User: How does a nanobody hold a surface that is greasy in the middle but edged with charge? The target is an FAD-binding domain-containing protein from the Terrabacteria group. Its site mixes leucines and valines, which want to be shielded from water, with acids and arginines, which lose out if buried without a partner. Here are the two chains, each numbered straight through from its first residue.
Target: MRDVGLKRGRLYELMHGGRGLLLDQTGRLSVAGWADRVDHVVDESRELDVPAVLLRPDGHVAWVGEDQQDLRVLLPKWFGAAVS
Starting nanobody: QVQLVESGGGLVQAGGSLRLSCAASGYVSNILFMGWFRQAPGKEREGVAAMLRLGDKPLYADSVKGRFTISRDKGKNTVYLQMDSLKPEDTATYYCAAIYLSRYYELGYQWGQGTQVTVSS

Backbone model:
Amino acid sequence: MRDVGLKRGRLYELMHGGRGLLLDQTGRLSVAGWADRVDHVVDESRELDVPAVLLRPDGHVAWVGEDQQDLRVLLPKWFGAAVS
Amino acid sequence: QVQLVESGGGLVQAGGSLRLSCAASGYVSNILFMGWFRQAPGKEREGVAAMLRLGDKPLYADSVKGRFTISRDKGKNTVYLQMDSLKPEDTATYYCAAIYLSRYYELGYQWGQGTQVTVSS
Repeated sequence: MRDVGLKRGRLYELMHGGRGLLLDQTGRLSVAGWADRVDHVVDESRELDVPAVLLRPDGHVAWVGEDQQDLRVLLPKWFGAAVS
Repeated sequence: QVQLVESGGGLVQAGGSLRLSCAASGYVSNILFMGWFRQAPGKEREGVAAMLRLGDKPLYADSVKGRFTISRDKGKNTVYLQMDSLKPEDTATYYCAAIYLSRYYELGYQWGQGTQVTVSS
């Protein structure tokens, strides 16, 4: 569905500032190496019914899951090489 | 799938205060952000304040920092916008907005119908 007067990426950008975002209810995930491009919010409240969500800067969902090994593949794929 | 209902708008004198509310219903378990936008006649809709559901981190437009406060009830899907030190320039229709994770793991977007705030000089 198309929002009248707004595009998907623009609403997300206005609400979050256009960075990557990891919403993490597990408390066990890391974005080390990408913290300059991906905000990591840890909140184990269980208010969401998924363990974690990774969002791209353009407002698309890159991943829903809970396994750090998925992030080893996805972070460089969507955000480029890690910063040591 | 998500429905948003705003309330709390009205007419107020400059320097006064109002508190807006936005209640979400429907498939609310995957709401990621809730926030407020406003639009004056003849102007583009602009962001005012937003809040991540996890972590309760607020974001504000520069024009309202220090005067407006976004908050929410924990465990409920209601956000509030406390507007203090109101100016005639704050006059606009205020819209609640939500970003949610759909059942197909894509972002969904929803707007409320808007509530009018009028600040008289």
What does the nanobody do there at the outset?

Model: Structures and binding outcomes here are all calculated; none has been measured. In the starting model, CDR1 and CDR2 cover the target's L21, L23 and V41, with the acids E47 and D49 alongside. CDR3 reaches L11 near the target's basic K7 and R8, and also V50, L55 and V61. Each step below is judged against the running best, which for now is the starting design.

User: Take F33H+A50P+L52N first. In CDR1, F33 lies against the target's Y12, M15, H16 and L21. In CDR2, A50 meets M15, and L52 covers L23 and V41. What happens?

Model: The combination is predicted to be strongly harmful, so the starting design remains the running best. The model no longer settles on a reliable placement, so new contacts can't be read. Probably the more polar H33 and N52 suit this greasy patch poorly, but the three substitutions can't be separated.

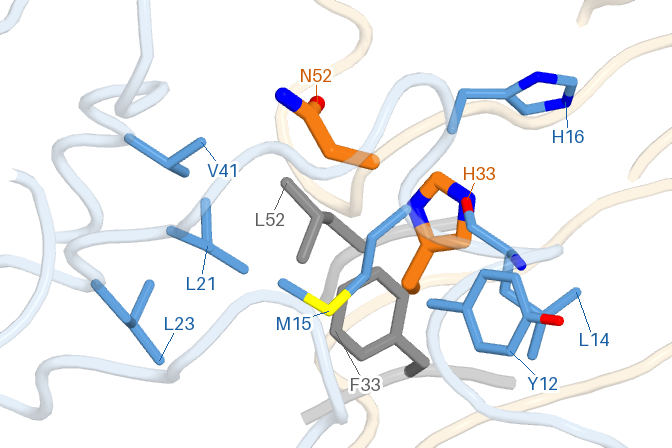
Binder substitutions F33H and L52N near target residues Y12, M15, L21, L23 and V41, with the old side chains in gray, the new ones in orange and the target in blue. Throughout, dashed lines are the polar contacts of just the one model drawn; the discussion ignores those that don't recur across predictions.

User: From that same design, what about L52G+E106S+Y109F? L52 covers the target's L23 and V41. In CDR3, E106 only grazes V61, while Y109 rests on R8 and L11 and hydrogen-bonds to R8's backbone.

Model: Predicted binding is reduced, and the substitutions are dropped. The nanobody shifts on the target. G52 makes no lasting contact, S106 still grazes V61, and F109 touches K7 and L11 without the hydrogen bond. G55 also loses its backbone hydrogen bond to D43. A likely factor is that glycine has no side chain to cover the greasy patch.

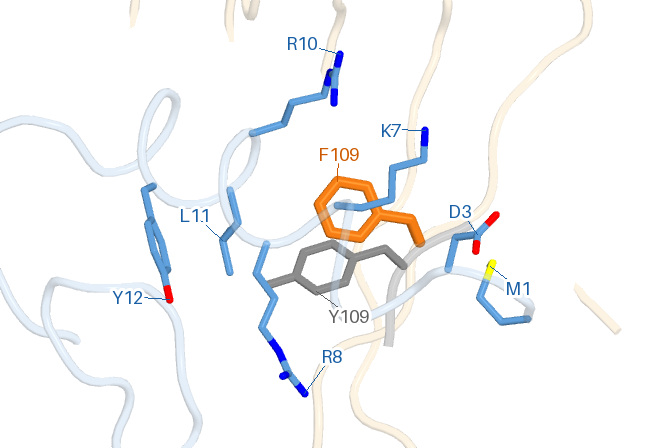
Binder substitution Y109F beside target residues K7, R8 and L11.

User: Next, V28T+S29R+R53L. V28 in CDR1 touches nothing on the target, its neighbour S29 hydrogen-bonds to D49, and R53 in CDR2 lies along E47.

Model: This step is predicted to be advantageous, and it becomes the running best. R29 now forms a salt bridge with the target's D49, T28 still touches nothing, and L53 only skims E47. Elsewhere, K57 gains contact with V41, while L54 loses L48 and L59 loses H16. Opposite charges at R29 and D49 plausibly help, though the gain belongs to the whole set.

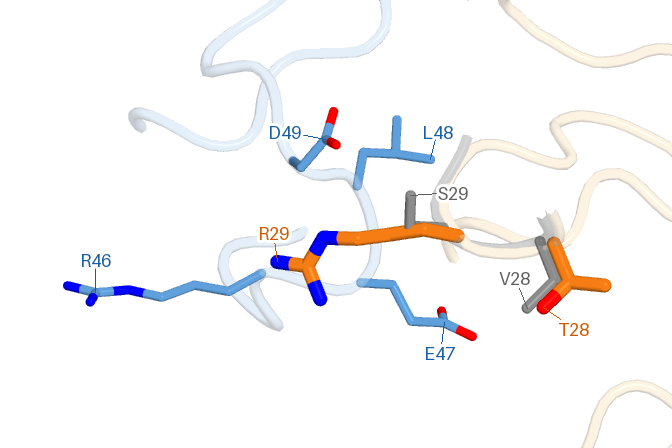
Binder substitutions S29R and V28T near target residues E47, L48 and D49.

User: Building on that, how does N30D+F33Y+L107K fare? N30 contacts D49 and hydrogen-bonds to its backbone. F33 still covers Y12, M15, H16 and L21. L107 in CDR3 sits against L55, G59 and V61.

Model: The modelled interaction gets weaker, so the running best stands. D30 keeps its hydrogen bond to D49's backbone but puts a second negative charge near that acid. Y33 gains a hydrogen bond to H16 yet loses Y12 and L21, and K107 keeps only G59. Placing charge beside an acid and in a greasy pocket may explain the loss, though the shares are unknown.

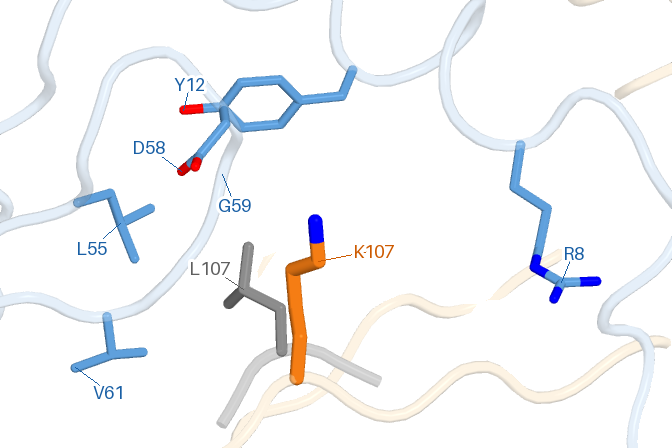
Binder substitution L107K near target residues L55, G59 and V61.

User: And R29N+L32Y+Y109R? R29 pairs with D49, L32 in CDR1 covers L23 and L48, and Y109 lies on R8 and L11.

Model: Predicted affinity decreases sharply, and none of the three is kept. No dependable arrangement emerges, so there are no new contacts to interpret. One plausible problem is R109, which would bring positive charge towards the target's own K7 and R8. N29 also gives up the charge that paired with D49.

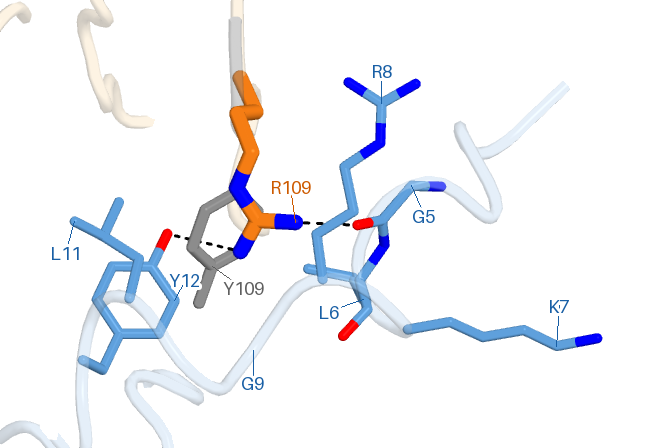
Binder substitution Y109R near target residues K7, R8 and L11.

User: What if the changes are gentler: R29K+L32I+L54I? R29 pairs with D49, L32 covers L23 and L48, and L54 in CDR2 touches L23, Q25 and D43.

Model: Predicted binding is essentially unchanged, and the running best is retained. K29 still touches D49, though without the salt bridge, and I32 keeps both leucines. I54 gives up L23 but meets E47 and L48 as well as Q25 and D43. Similar charge and greasiness probably account for the tolerance.

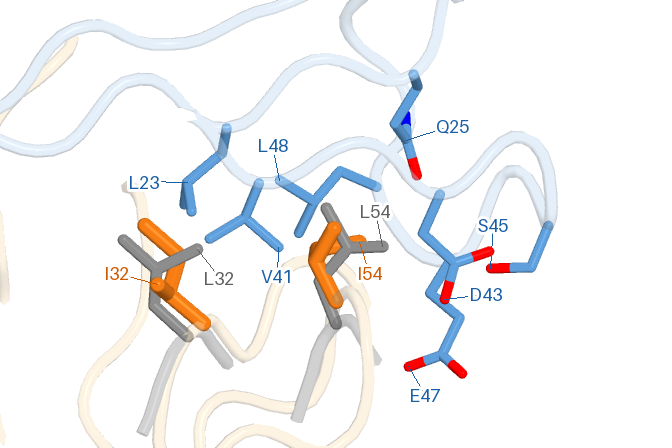
Binder substitutions L54I and L32I near target residues L23, Q25, D43 and L48.

User: Then R29D+L54W+Y105H, from the same running best. R29 pairs with D49, L54 touches L23, Q25 and D43, and Y105 in CDR3 meets V50 and V64.

Model: The set is predicted to be damaging and goes no further. W54 spreads over L23, D24, Q25, V41, D43 and L48, and H105 keeps both valines, but D29 has no steady contact and L101 loses V50. The likeliest difficulty is D29, a negative charge facing an acidic edge. The broader reach of W54 doesn't rescue the set.

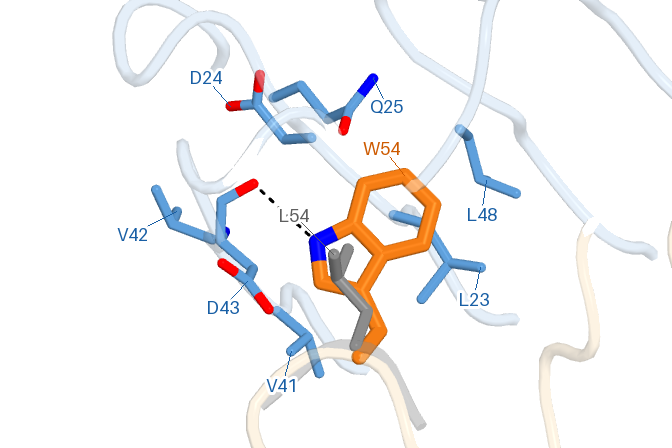
Binder substitution L54W near target residues L23, Q25, V41, D43 and L48.

User: How about L52I+S102T+G108E? L52 now covers L21, L23 and V41. In CDR3, S102 is clear of the target and G108 just reaches R8.

Model: Predicted affinity increases, and all three substitutions carry forward into a new running best. I52 mainly touches L21, while T102 and E108 make no steady contact. F33 gains L55. The contacts don't explain the improvement, and nothing here shows which substitution matters.

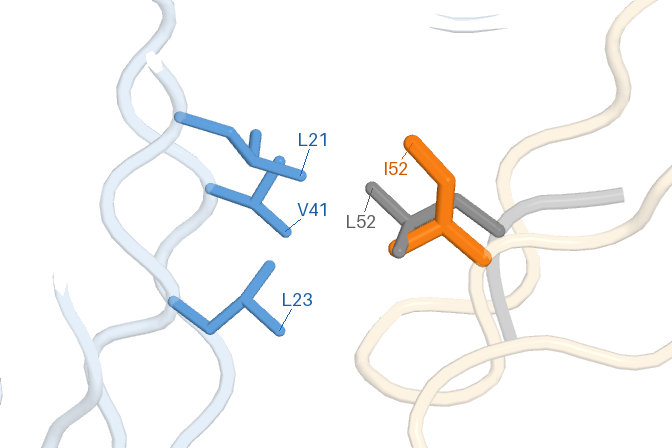
Binder substitution L52I near target residues L21, L23 and V41.

User: On this updated design, consider K57R+L101A+Y109F. K57 in CDR2 rests on V41, L101 in CDR3 covers V50, and Y109 lightly meets G9 and Y12.

Model: It is predicted to be harmful, so the running best is untouched. R57 keeps V41 and F109 settles on K7 and R8, but A101 loses V50 and only grazes V61. L32 gains V53 and Y105 gains V61. The smaller A101 probably covers less greasy surface, though the other two substitutions may contribute.

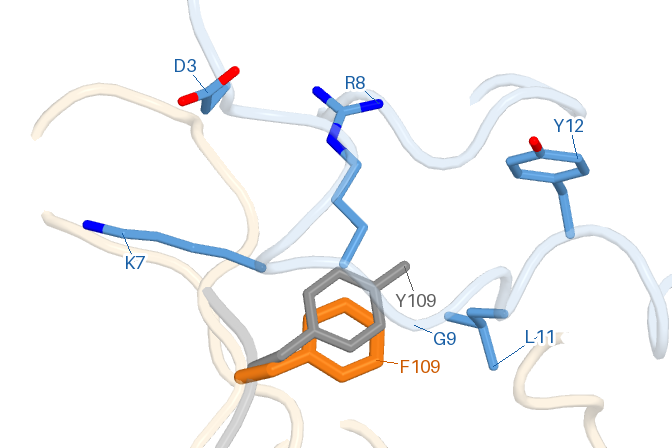
Binder substitution Y109F near target residues K7, R8, G9 and Y12.

User: What does F33L+L54T+Y109I do? F33 covers Y12, M15, L21 and L55, L54 touches L23, D24, Q25 and D43, and Y109 has light contact with G9 and Y12.

Model: A large drop in predicted binding follows, and the set is discarded. L33 only just meets L11, T54 keeps D43 alone, and I109 moves to D3. The nanobody's E46 also comes near the target's E13, a like-charge pairing. Smaller or more polar side chains at 33 and 54 probably leave greasy surface uncovered.

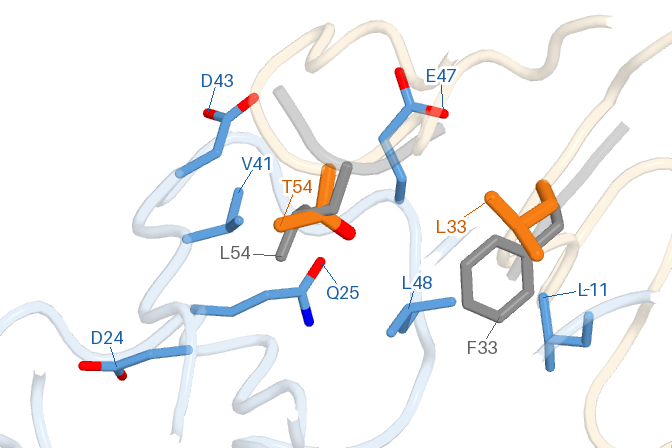
Binder substitutions L54T and F33L near target residues L11, Q25, D43 and L48.

User: Still on the same running best, F33N+G55N+Y105G? F33 covers Y12, M15, L21 and L55, G55 in CDR2 makes a backbone hydrogen bond to D43, and Y105 contacts V64.

Model: The modelled interaction gets much weaker, and the running best holds. The whole placement shifts. N33 hydrogen-bonds to H16 and M15's backbone, but N55 loses the bond to D43 and G105 has only faint contacts. L32 also leaves L23 and L48. New polar bonds probably don't repay the lost greasy cover.

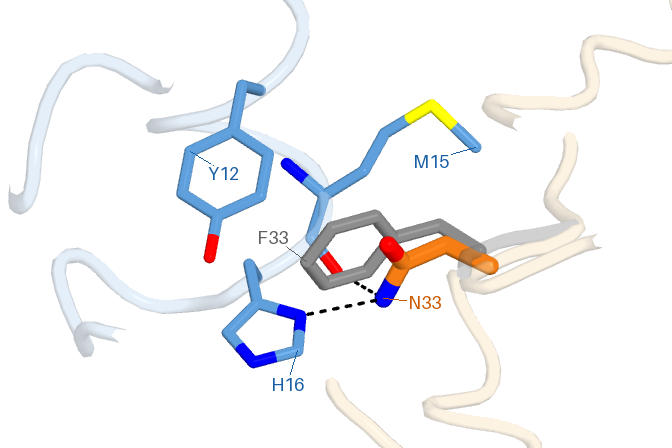
Binder substitution F33N near target residues Y12, M15 and H16, with the old binder laid onto the new pose.

User: Now a single substitution, M34R. M34 is in CDR1 but has no steady contact with the target.

Model: It is predicted to be tolerated, with no real change, and M34 stays in the running best. R34 doesn't reach the target either, which fits the flat result. N30 gains a hydrogen bond to D49, without visible benefit.

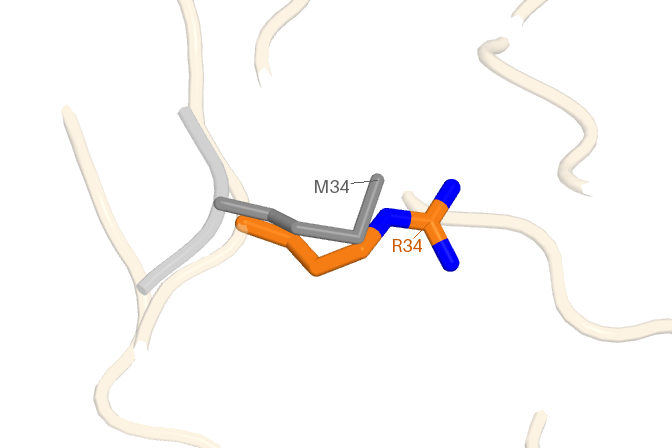
Binder substitution M34R, with no target residue close enough to be drawn.

User: And L53I alone? L53 in CDR2 only skims the target's E47.

Model: Predicted binding is improved, and I53 enters the running best. It now rests properly against E47. G47 in the nanobody's framework gains a backbone hydrogen bond to E13, while R29 loses its salt bridge with D49. Leucine and isoleucine are equally greasy, so shape is the likelier reason.

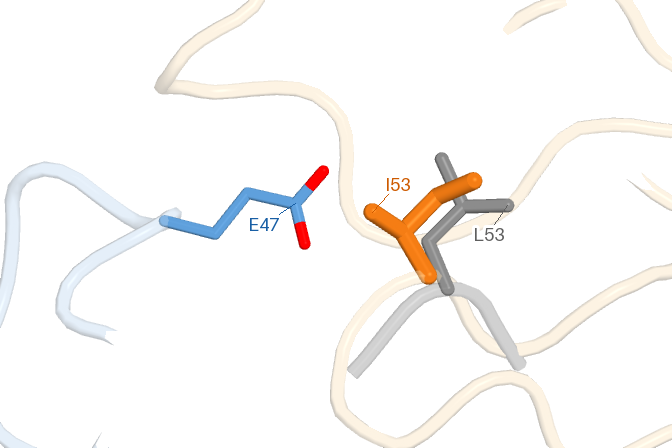
Binder substitution L53I beside target residue E47.

User: With that in place, try R29K by itself. R29's side chain hydrogen-bonds to the backbones of R46, E47 and L48, and the residue also contacts D49.

Model: The change is predicted to be harmless but brings no gain, so R29 is kept. K29 retains the hydrogen bond to R46's backbone and the contact with D49, but not the bonds to E47 and L48. Keeping a positive charge near these acids may be enough.

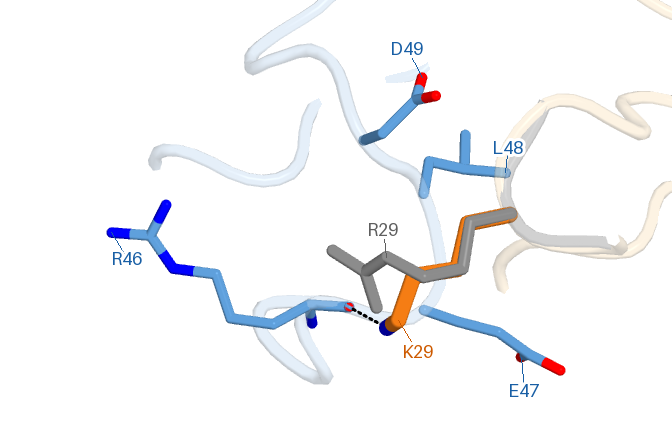
Binder substitution R29K near target residues R46, E47, L48 and D49.

User: What about Y27L+L54N+L59I? Y27 in CDR1 contacts D49 and hydrogen-bonds to it, L54 touches L23, D24, Q25, D43 and L48, and L59 in CDR2 meets L14.

Model: Predicted affinity decreases, and the running best is unaltered. L27 loses D49 altogether, I59 keeps L14, and N54 hydrogen-bonds to D43 but touches nothing else. R29 regains its salt bridge with D49, which evidently isn't enough. The loss of greasy cover at 54 and of the polar group at 27 may both count.

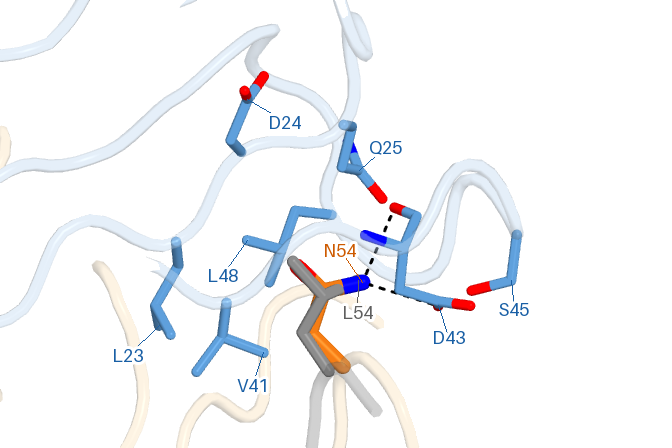
Binder substitution L54N near target residues L23, D24, Q25, D43 and L48.

User: Then I31V+L54P+L59Y? I31 in CDR1 grazes L48, L54 has the same broad contacts as before, and L59 meets L14.

Model: This step is predicted to be severely damaging, and it isn't adopted. The placement shifts. V31 still grazes L48, P54 keeps only D43 and L48, and Y59 trades L14 for M15. Y27 also loses D49. Proline's rigidity may disturb the CDR2 loop, but the set can't be split.

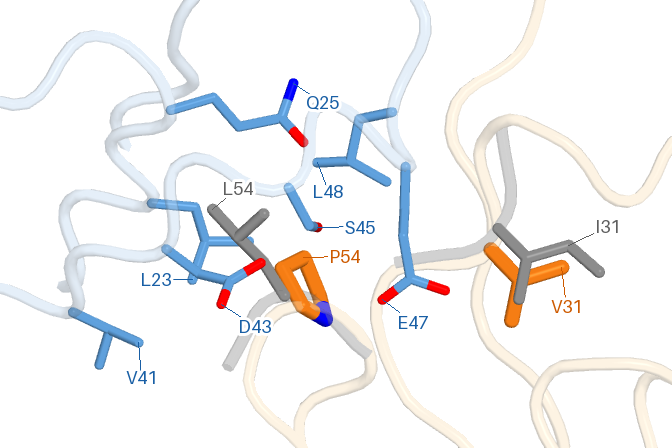
Binder substitutions L54P and I31V near target residues L23, Q25, D43 and L48.

User: Does filling more space help, as in L107F alone? L107 in CDR3 rests on V61.

Model: No: it is predicted to be strongly harmful, and L107 stays. F107 actually touches more of the target, namely R8, G59, H60 and V61, and R29 regains its salt bridge with D49. Y27, however, no longer lies against D49. The contacts don't account for so large a loss; the bulkier ring may fit poorly.

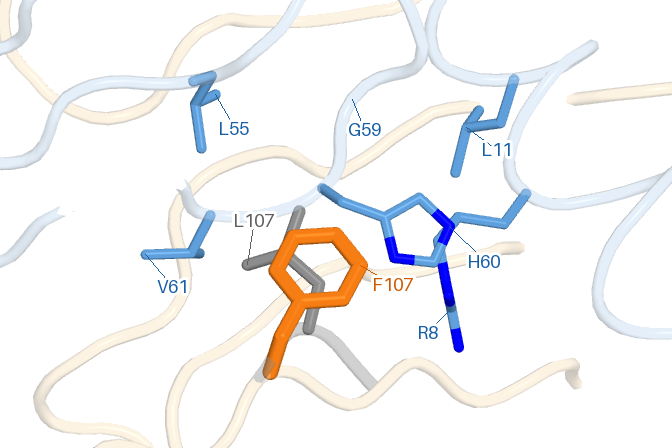
Binder substitution L107F near target residues R8, G59, H60 and V61.

User: And L54V+L107F+Y109L, from that same running best? L54 has its broad contacts, L107 rests on V61, and Y109 touches R8 and hydrogen-bonds to L11's backbone.

Model: Predicted binding is greatly reduced, so the running best survives. V54 loses D24 and Q25, F107 again spreads across R8, H60 and V61, and L109 moves to V4 and K7 without the hydrogen bond. Since L107F is strongly harmful alone, it probably contributes here too.

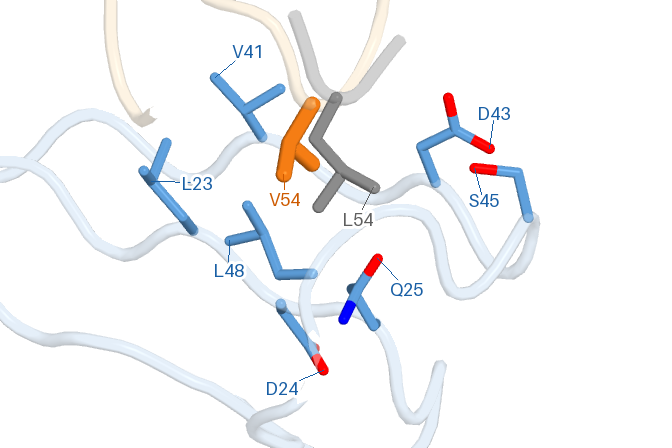
Binder substitution L54V near target residues L23, D24, Q25, D43 and L48.

User: So which design comes out on top, and what does this target want from a binder?

Model: The overall best is the running best that gained I53. It carries V28T+S29R+L52I+R53I+S102T+G108E relative to the start, and its predicted binding is far better.
Final nanobody: QVQLVESGGGLVQAGGSLRLSCAASGYTRNILFMGWFRQAPGKEREGVAAMIILGDKPLYADSVKGRFTISRDKGKNTVYLQMDSLKPEDTATYYCAAIYLTRYYELEYQWGQGTQVTVSS

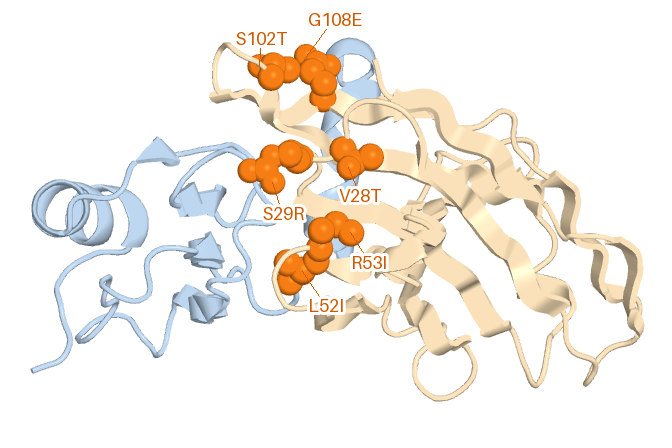
The whole final complex, with the target in pale blue, the nanobody in pale orange and the side chains changed from the start as orange spheres.

The predictions favor greasy cover at the centre, with matched charge at the edge. F33 and L54 carry much of that cover, over target residues such as L21 and L23. Every replacement of F33 falls in a losing set, as does every replacement of L54 except isoleucine, which is tolerated in company. At 52, isoleucine arrives with a gain, while glycine and asparagine appear in losing sets. At 53, isoleucine beats leucine on its own.

Beside the target's E47 and D49, position 29 wants a positive charge: arginine and lysine perform alike, while aspartate and asparagine occur only in losing sets. Y27 and G55 look worth keeping for their hydrogen bonds to D49 and D43, though each was replaced only in company.

In CDR3, L107 should stay: phenylalanine fails there even alone. L101 and Y105 cover valines, and Y109 suits the stretch around R8 and L11; their replacements all sit in losing sets, so the evidence is suggestive. Avoid negative charge near D49, extra positive charge near R8, and polar groups that displace greasy cover. Nor should contacts simply be counted, since W54 and F107 both touch more of the target in designs predicted to bind less well.